User: Which surface of the target, phosphoribosyl-ATP diphosphatase, does this nanobody cover?

Model: A loop near the N-terminus and one face of a helix near the C-terminus. All structures and binding effects here are computed predictions, not measurements.

User: The target sequence is MGMFEDVGAFHRKFGLDRSDAGPPKLLSEGDSKFRFDFMMEELLEYKLAVEEGSLQKAADALLDLVYVALGTGHMMGLPWGELWDTVQRANMAKERATGGDDDRSKRKNSLDVVKPAGWKPPDADQRAILNRRIAWWYDEMNAGKPVGDHDGR

The starting nanobody is QVQLQESGGGLVQPGGSLRLSCAASGRISRNYDPSWFRQAPGKEREFVAVAYVIPGEKFYADSVQGRFTVSRDDAKNTVYLQMNSLKPEDTAVYYCAILLIGPGEKNKFYWGQGTQVTVSS

Here is the predicted structure of the unmutated complex.
């Protein structure tokens, strides 16, 4: 059972489940602002916990931030697992910088990662995944079948 | 409450182009996403394209990706489907549709009457 599925269960428990409302889509302007503010508060709590020297509070803030981000993706109806795989593929294709002076290193750090020649960003794969999911949703609704909850399995 | 009128269909040779229009009458809120469907003889009606109002992104069935372009003119309440590189398998009646999401009536579509597109050599 993954973290995205756990967040889905939380949403269902409290009637916050938006995954059956329509295809993958941005939230309303108001909901988008609310989720942004929520994530910003958790990020601030992480910063404050670090300044305070509290490992427990920093860990909690990070967990809360991840929980809110996953919840936002769930509300948007995202095929999370497929999208995550595109990011993981792109990140795992990066290479360690050869040194802090490596021109490809944005942070100029020997522990930074860089994009080798031929590296492919996840953008095209993500667009294809979203397009297929949206097209599938529209086809199913045209057939008169209600679209169920589709966790990012 | 919303009426949709398609136009622009016709007979075209393979490789040709057509532009379909869909004029909406009545007040359309910002909570609609216009779309195109098509139905070939003896087949189920199938999704072709959707133009999200927010954020203005567009999505397509795999069979038309790269050949068809959906667009909107909000000032005229009109949606277009530019169809390029047409193939005989694109022959169908094309329908404009508007999806509304509202309380108690999930995912309700409003349909136009359709316009015939025939691609034949």

Model: The loop spans target D20 to S28, and the helical face L130 to N142. Numbering is sequential along each chain, not an antibody scheme. Every swap is in the binder, and each step is compared with the parent, the best design so far.

User: Start with Y52L+P55L+I101T+F109G. Y52 hydrogen-bonds to the target's P24 backbone and rests on K25 and I134. P55 meets L26, I101 grazes A21, and F109 covers Y138 and M141. Is the variant predicted to bind more tightly?

Model: No, far less tightly, with no reliable pose. Leucine cannot make the tyrosine's hydrogen bond and glycine removes a whole ring, so either loss could contribute.

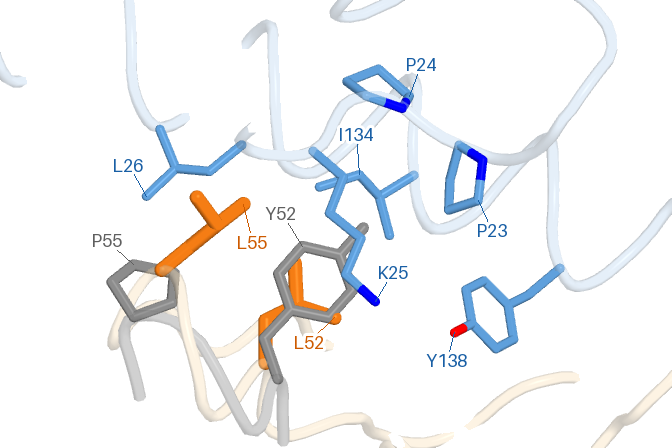
Y52L and P55L on the parent's pose near target P24, K25, L26 and I134, with old side chains gray, new ones orange and target residues blue. The close-ups each come from a single predicted structure, whose polar contacts are dashed; only those that persist from model to model count as bonds in the text.

User: In I54L+N107P, I54 brushes target K25 and N107 lies against M141. Does this hurt predicted binding?

Model: No, it helps, and this becomes the parent. L54 still only brushes K25, while P107 settles on target W137. Proline stacks well on aromatic rings and may stiffen CDR3, though neither swap is tested alone.

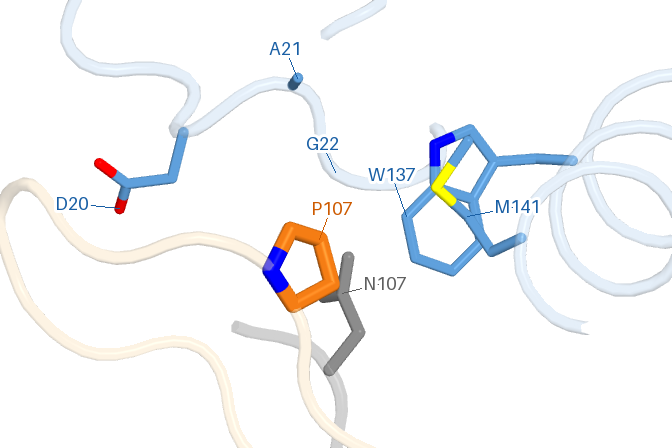
N107P near target W137 and M141.

User: Is L54N+G102D bad news in the predictions? L54 grazes target K25, and G102 grazes D20.

Model: Yes, predicted binding weakens. N54 skims target K25, L26 and L27, and D102 finds no stable partner. An amide may suit those leucines poorly, and the new acid may be repelled by D20.

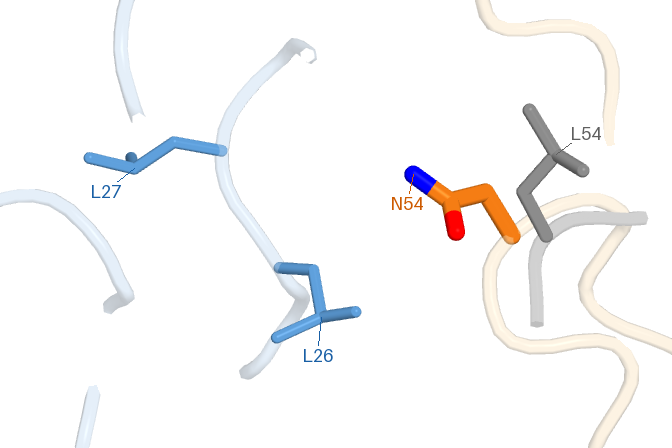
L54N beside target L26 and L27.

User: Take V50Y+P55V+E57K+P103I. V50 sits on target Y138 and P55 on L26, while E57 and P103 lightly touch R127 and D20. Tighter, looser or the same in the model?

Model: Much looser, and no convincing pose emerges. Tyrosine may be too large against target Y138, and lysine brings a like charge toward R127.

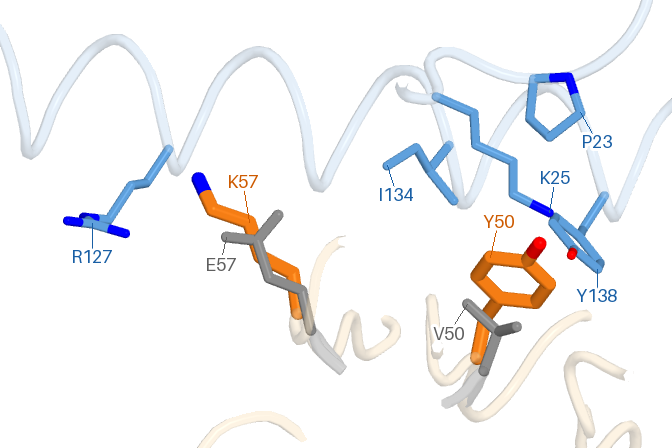
V50Y and E57K on the parent's pose, near target Y138 and R127.

User: In V50L+P55N+L99F+G104N, V50 and P55 have those same partners, L99 contacts target W137 and Y138, and G104 grazes D20. Does predicted binding match, exceed or fall short of the parent's?

Model: It falls far short, without a dependable pose. Enlarging two residues that share target Y138 could crowd it.

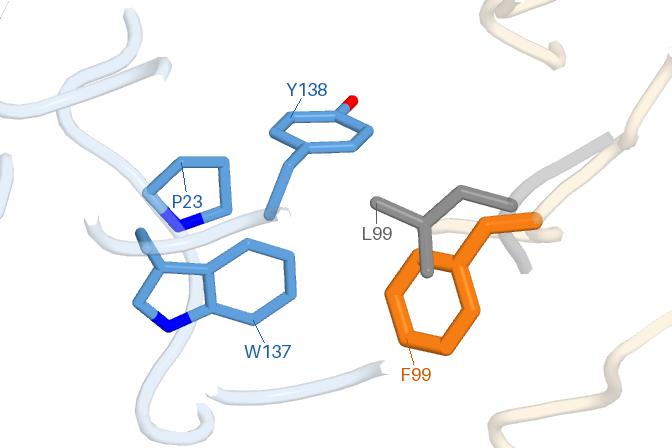
L99F on the parent's pose, near target P23, W137 and Y138.

User: Y52E+P107S replaces the tyrosine at target P24, K25 and I134, and the proline on W137. Is tighter binding expected?

Model: No, much weaker, and the model cannot place the binder with confidence. Serine may give up useful packing, and a charge may fit poorly at position 52.

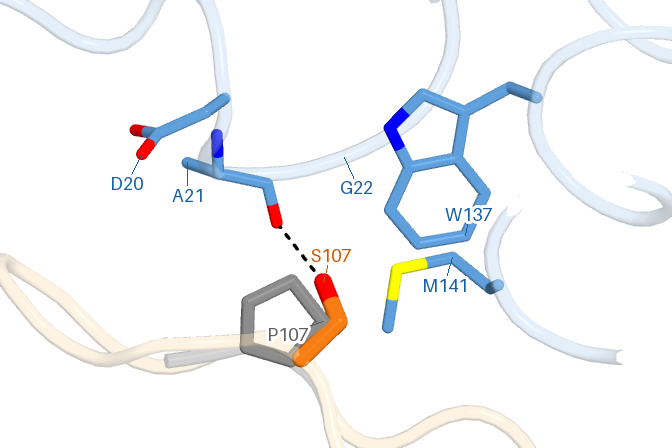
P107S near target W137 and M141.

User: Next is Y52Q+V53W+G102L+K108Y. Y52 has the same contacts, V53 has no steady partner, and G102 and K108 skim target D20 and D151. Does predicted binding suffer?

Model: No, it improves, making this the parent. Q52 keeps the hydrogen bond to target P24 and the contact with K25, but leaves I134. W53 grazes K25, L102 has no lasting contact, and Y108 rests on target H150. The tyrosine at 52 is thus replaceable, perhaps by any fitting hydrogen-bond donor, but no one swap can take the credit.

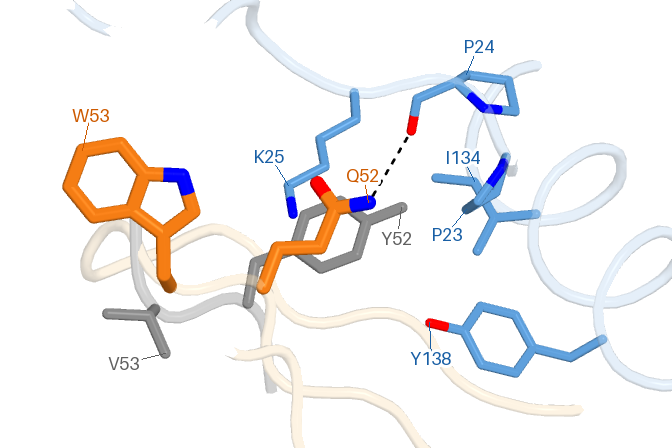
Y52Q and V53W near target P24, K25 and I134.

User: D33Q+Y108H changes D33, which forms a salt bridge with target K25, and Y108, which lies on H150. Bad news for modelled binding?

Model: Yes, very bad. Q33 merely brushes target K25 and Y138, H108 loses its partner, and binder P107 leaves target D20, which it touches in this parent. Losing the charge pair is a plausible cause, as is losing the H150 contact.

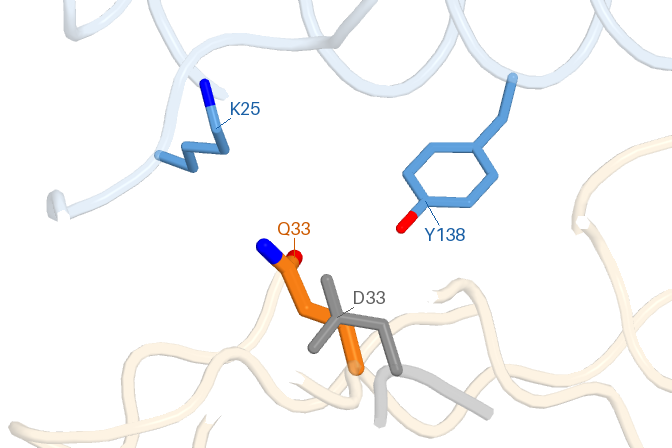
D33Q near target K25 and Y138.

User: What is the predicted verdict on G56N+I101L? G56 has no stable contact, and I101 now rests on target A21.

Model: About the same, so the parent stays. N56 remains free, L101 moves to target G22, and binder P107 leaves D20. One small hydrophobic contact seems to substitute for another.

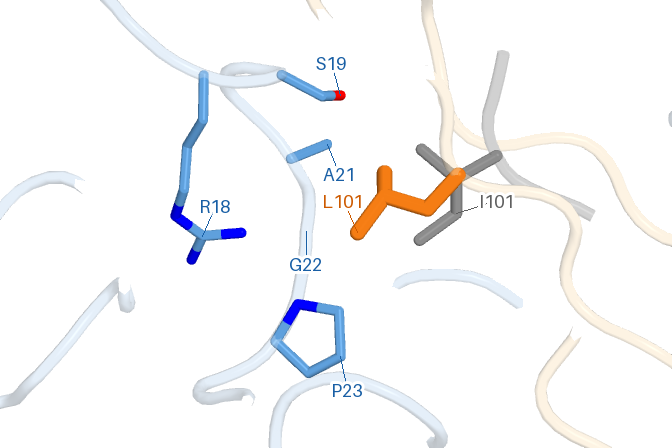
I101L beside target A21, G22 and P23.

User: Consider L54F+F59L+P107D+Y110T. L54 now meets target L26, F59 covers N131 and I134, P107 touches D20, W137 and M141, and Y110 is free. How does predicted binding compare?

Model: It falls well below the parent's, with no trustworthy pose. Aspartate would put a charge between hydrophobic side chains and another acid, and leucine may cover the helix less well than F59.

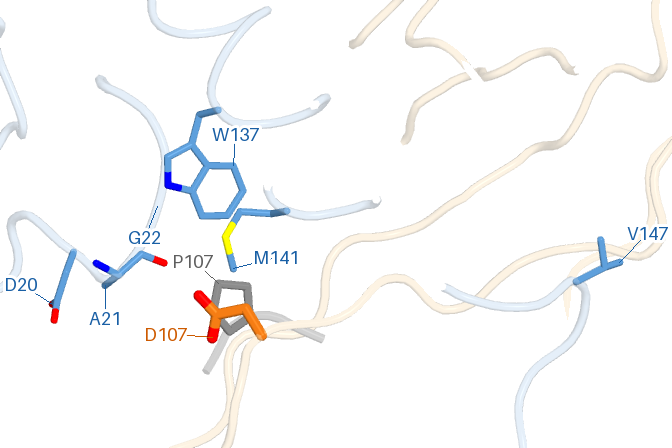
P107D near target D20, W137 and M141.

User: In R30M+N31S+D33E+Y108Q, R30 and D33 form salt bridges with target E29 and K25, N31 grazes K25, and Y108 lies on H150. Is the modelled grip tighter?

Model: No, far weaker. M30, S31 and Q108 have no steady partners, although E33 keeps the K25 bridge, lies against that lysine and hydrogen-bonds to target Y138. The bridge alone is apparently not enough. The longer acid or the losses elsewhere could be responsible.

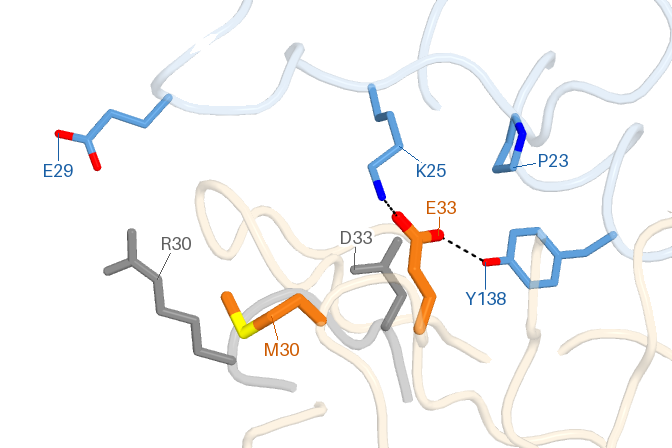
D33E and R30M near target K25, E29 and Y138.

User: R30S+I101L alters the arginine paired with target E29 and the isoleucine on A21. Is that predicted to hurt?

Model: No, predicted binding is essentially unchanged. S30 loses the bridge, L101 shifts to target G22, and binder P107 leaves D20. The E29 bridge looks dispensable, which points suspicion in the previous step toward the other swaps.

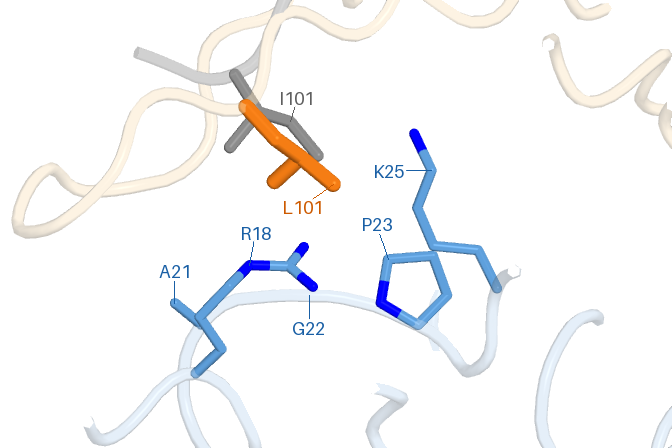
I101L near target A21, G22 and K25.

User: And I101L+L102R, with I101 on target A21 and L102 holding no steady contact? Good or bad news in the model?

Model: Neither. L101 again meets target G22, and R102 stays unpaired, so it probably faces solvent.

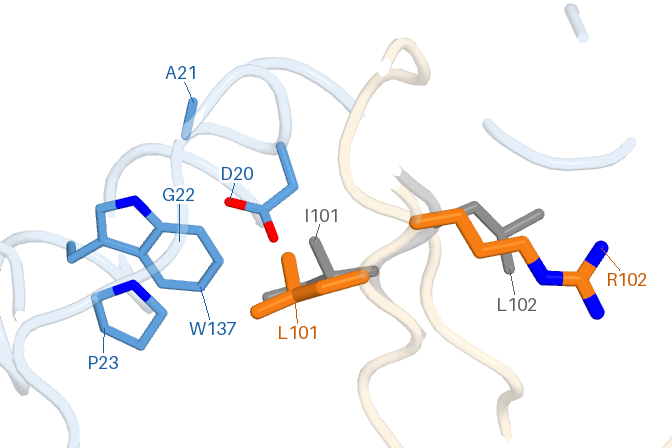
I101L and L102R near target D20, A21 and G22.

User: In P55G+L100V, neither old residue has a stable target contact in this parent. Is predicted binding tighter, looser or the same?

Model: Tighter, and this is the new parent. The pose shifts, G55 grazes target L26, and V100 stays out of contact. These contacts do not explain the gain, though glycine may let CDR2 relax.

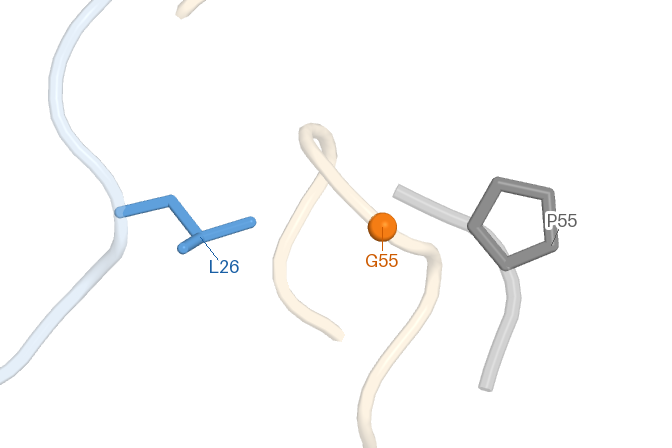
P55G near target L26, with the old binder laid onto the new pose.

User: Try L99I+I101F+P107A+F109L. L99 rests on target P23 and W137, I101 skims A21 to P23, P107 covers W137 and M141, and F109 spans Y138, M141 and N142. Does predicted binding hold up?

Model: It falls far short. I99 trades target P23 for Y138, A107 keeps only W137, and L109 keeps only M141, adding a backbone hydrogen bond to K145. F101 rests on G22 and P23, and binder R45 gains packing on N142. Those gains apparently cannot offset thinner coverage of the helix.

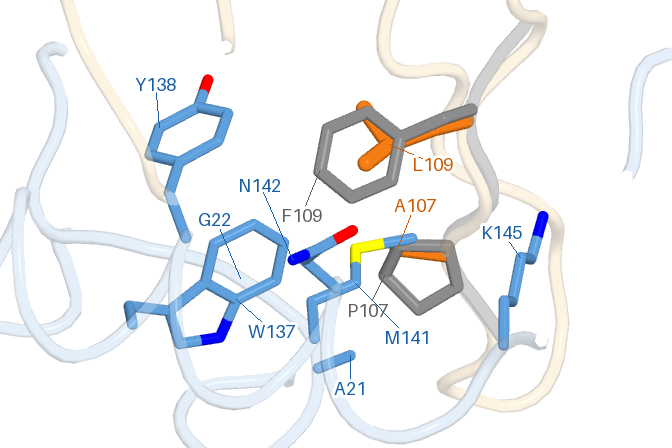
F109L and P107A near target W137, Y138, M141 and K145.

User: In S35N+G55D, S35 sits against target Y138 and G55 grazes L26. Does the model favor it over the parent?

Model: No, predicted binding is weaker. N35 stays on target Y138 and D55 loses L26. Binder L99 gains Y138, while P107 leaves M141. Asparagine may nudge its neighbors, or aspartate may restrict the turn.

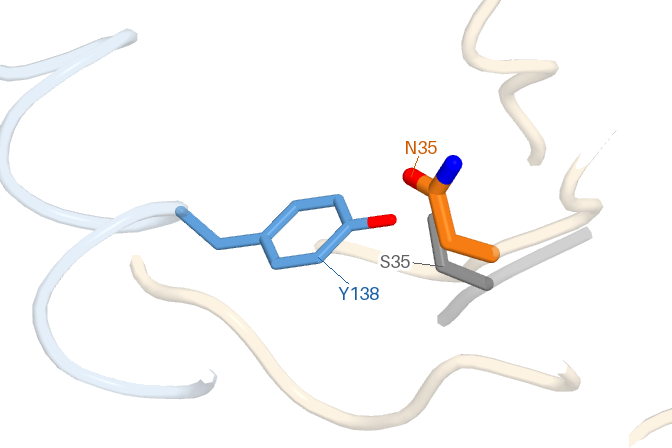
S35N against target Y138.

User: F59K+L99Y+P107F+F109V replaces the residues on target N131 and I134, P23 and W137, W137 and M141, and Y138, M141 and N142, respectively. Does it harm predicted binding?

Model: Yes, severely, leaving no credible pose. Two aromatic contacts disappear while two bulky rings arrive by target W137, probably spoiling the fit.

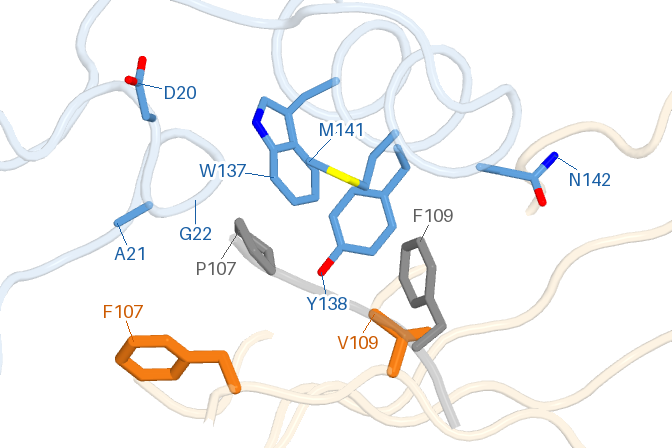
P107F and F109V on the parent's pose, near target W137, Y138 and M141.

User: Which design comes out best?

Model: The one carrying Y52Q+V53W+I54L+P55G+L100V+G102L+N107P+K108Y. It is predicted to bind far better than the start, with a moderately confident interface.

Its sequence is QVQLQESGGGLVQPGGSLRLSCAASGRISRNYDPSWFRQAPGKEREFVAVAQWLGGEKFYADSVQGRFTVSRDDAKNTVYLQMNSLKPEDTAVYYCAILVILPGEKPYFYWGQGTQVTVSS

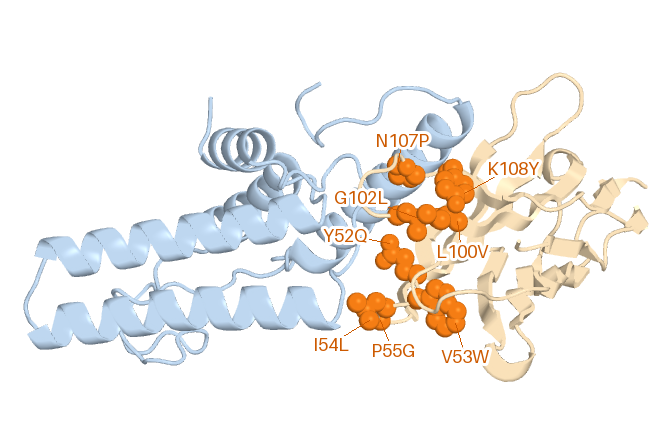
The final complex, with the target pale blue, the binder pale orange and side chains that differ from the start as orange spheres.

User: What does this target want from a binder?

Model: The predictions favor close, largely hydrophobic coverage of the helix. Binder F37, F47, V50, F109 and the small S35 surround target Y138. L99 and P107 meet W137, P107 and F109 cover M141, and F59 lies on I134. Framework R45, F47 and Y60 add hydrogen bonds to target N142, D139 and N131, and W111 rests on N142.

At the target's loop, they favor aspartate at binder 33 for K25, a neutral donor such as glutamine at 52 for the P24 backbone, leucine at 54 for L26, and glycine at 55. Tyrosine at 108 is worth keeping, though its H150 contact is not among the final design's main ones. Binder positions 30, 56 and 101 tolerate the swaps tried, and 102 accepts leucine or arginine.

The predictions disfavor added bulk at binder 50 and 99, losing the rings at 59 and 109, replacing P107, and placing acids near target D20. Because swaps always come in groups, each of these preferences remains an inference.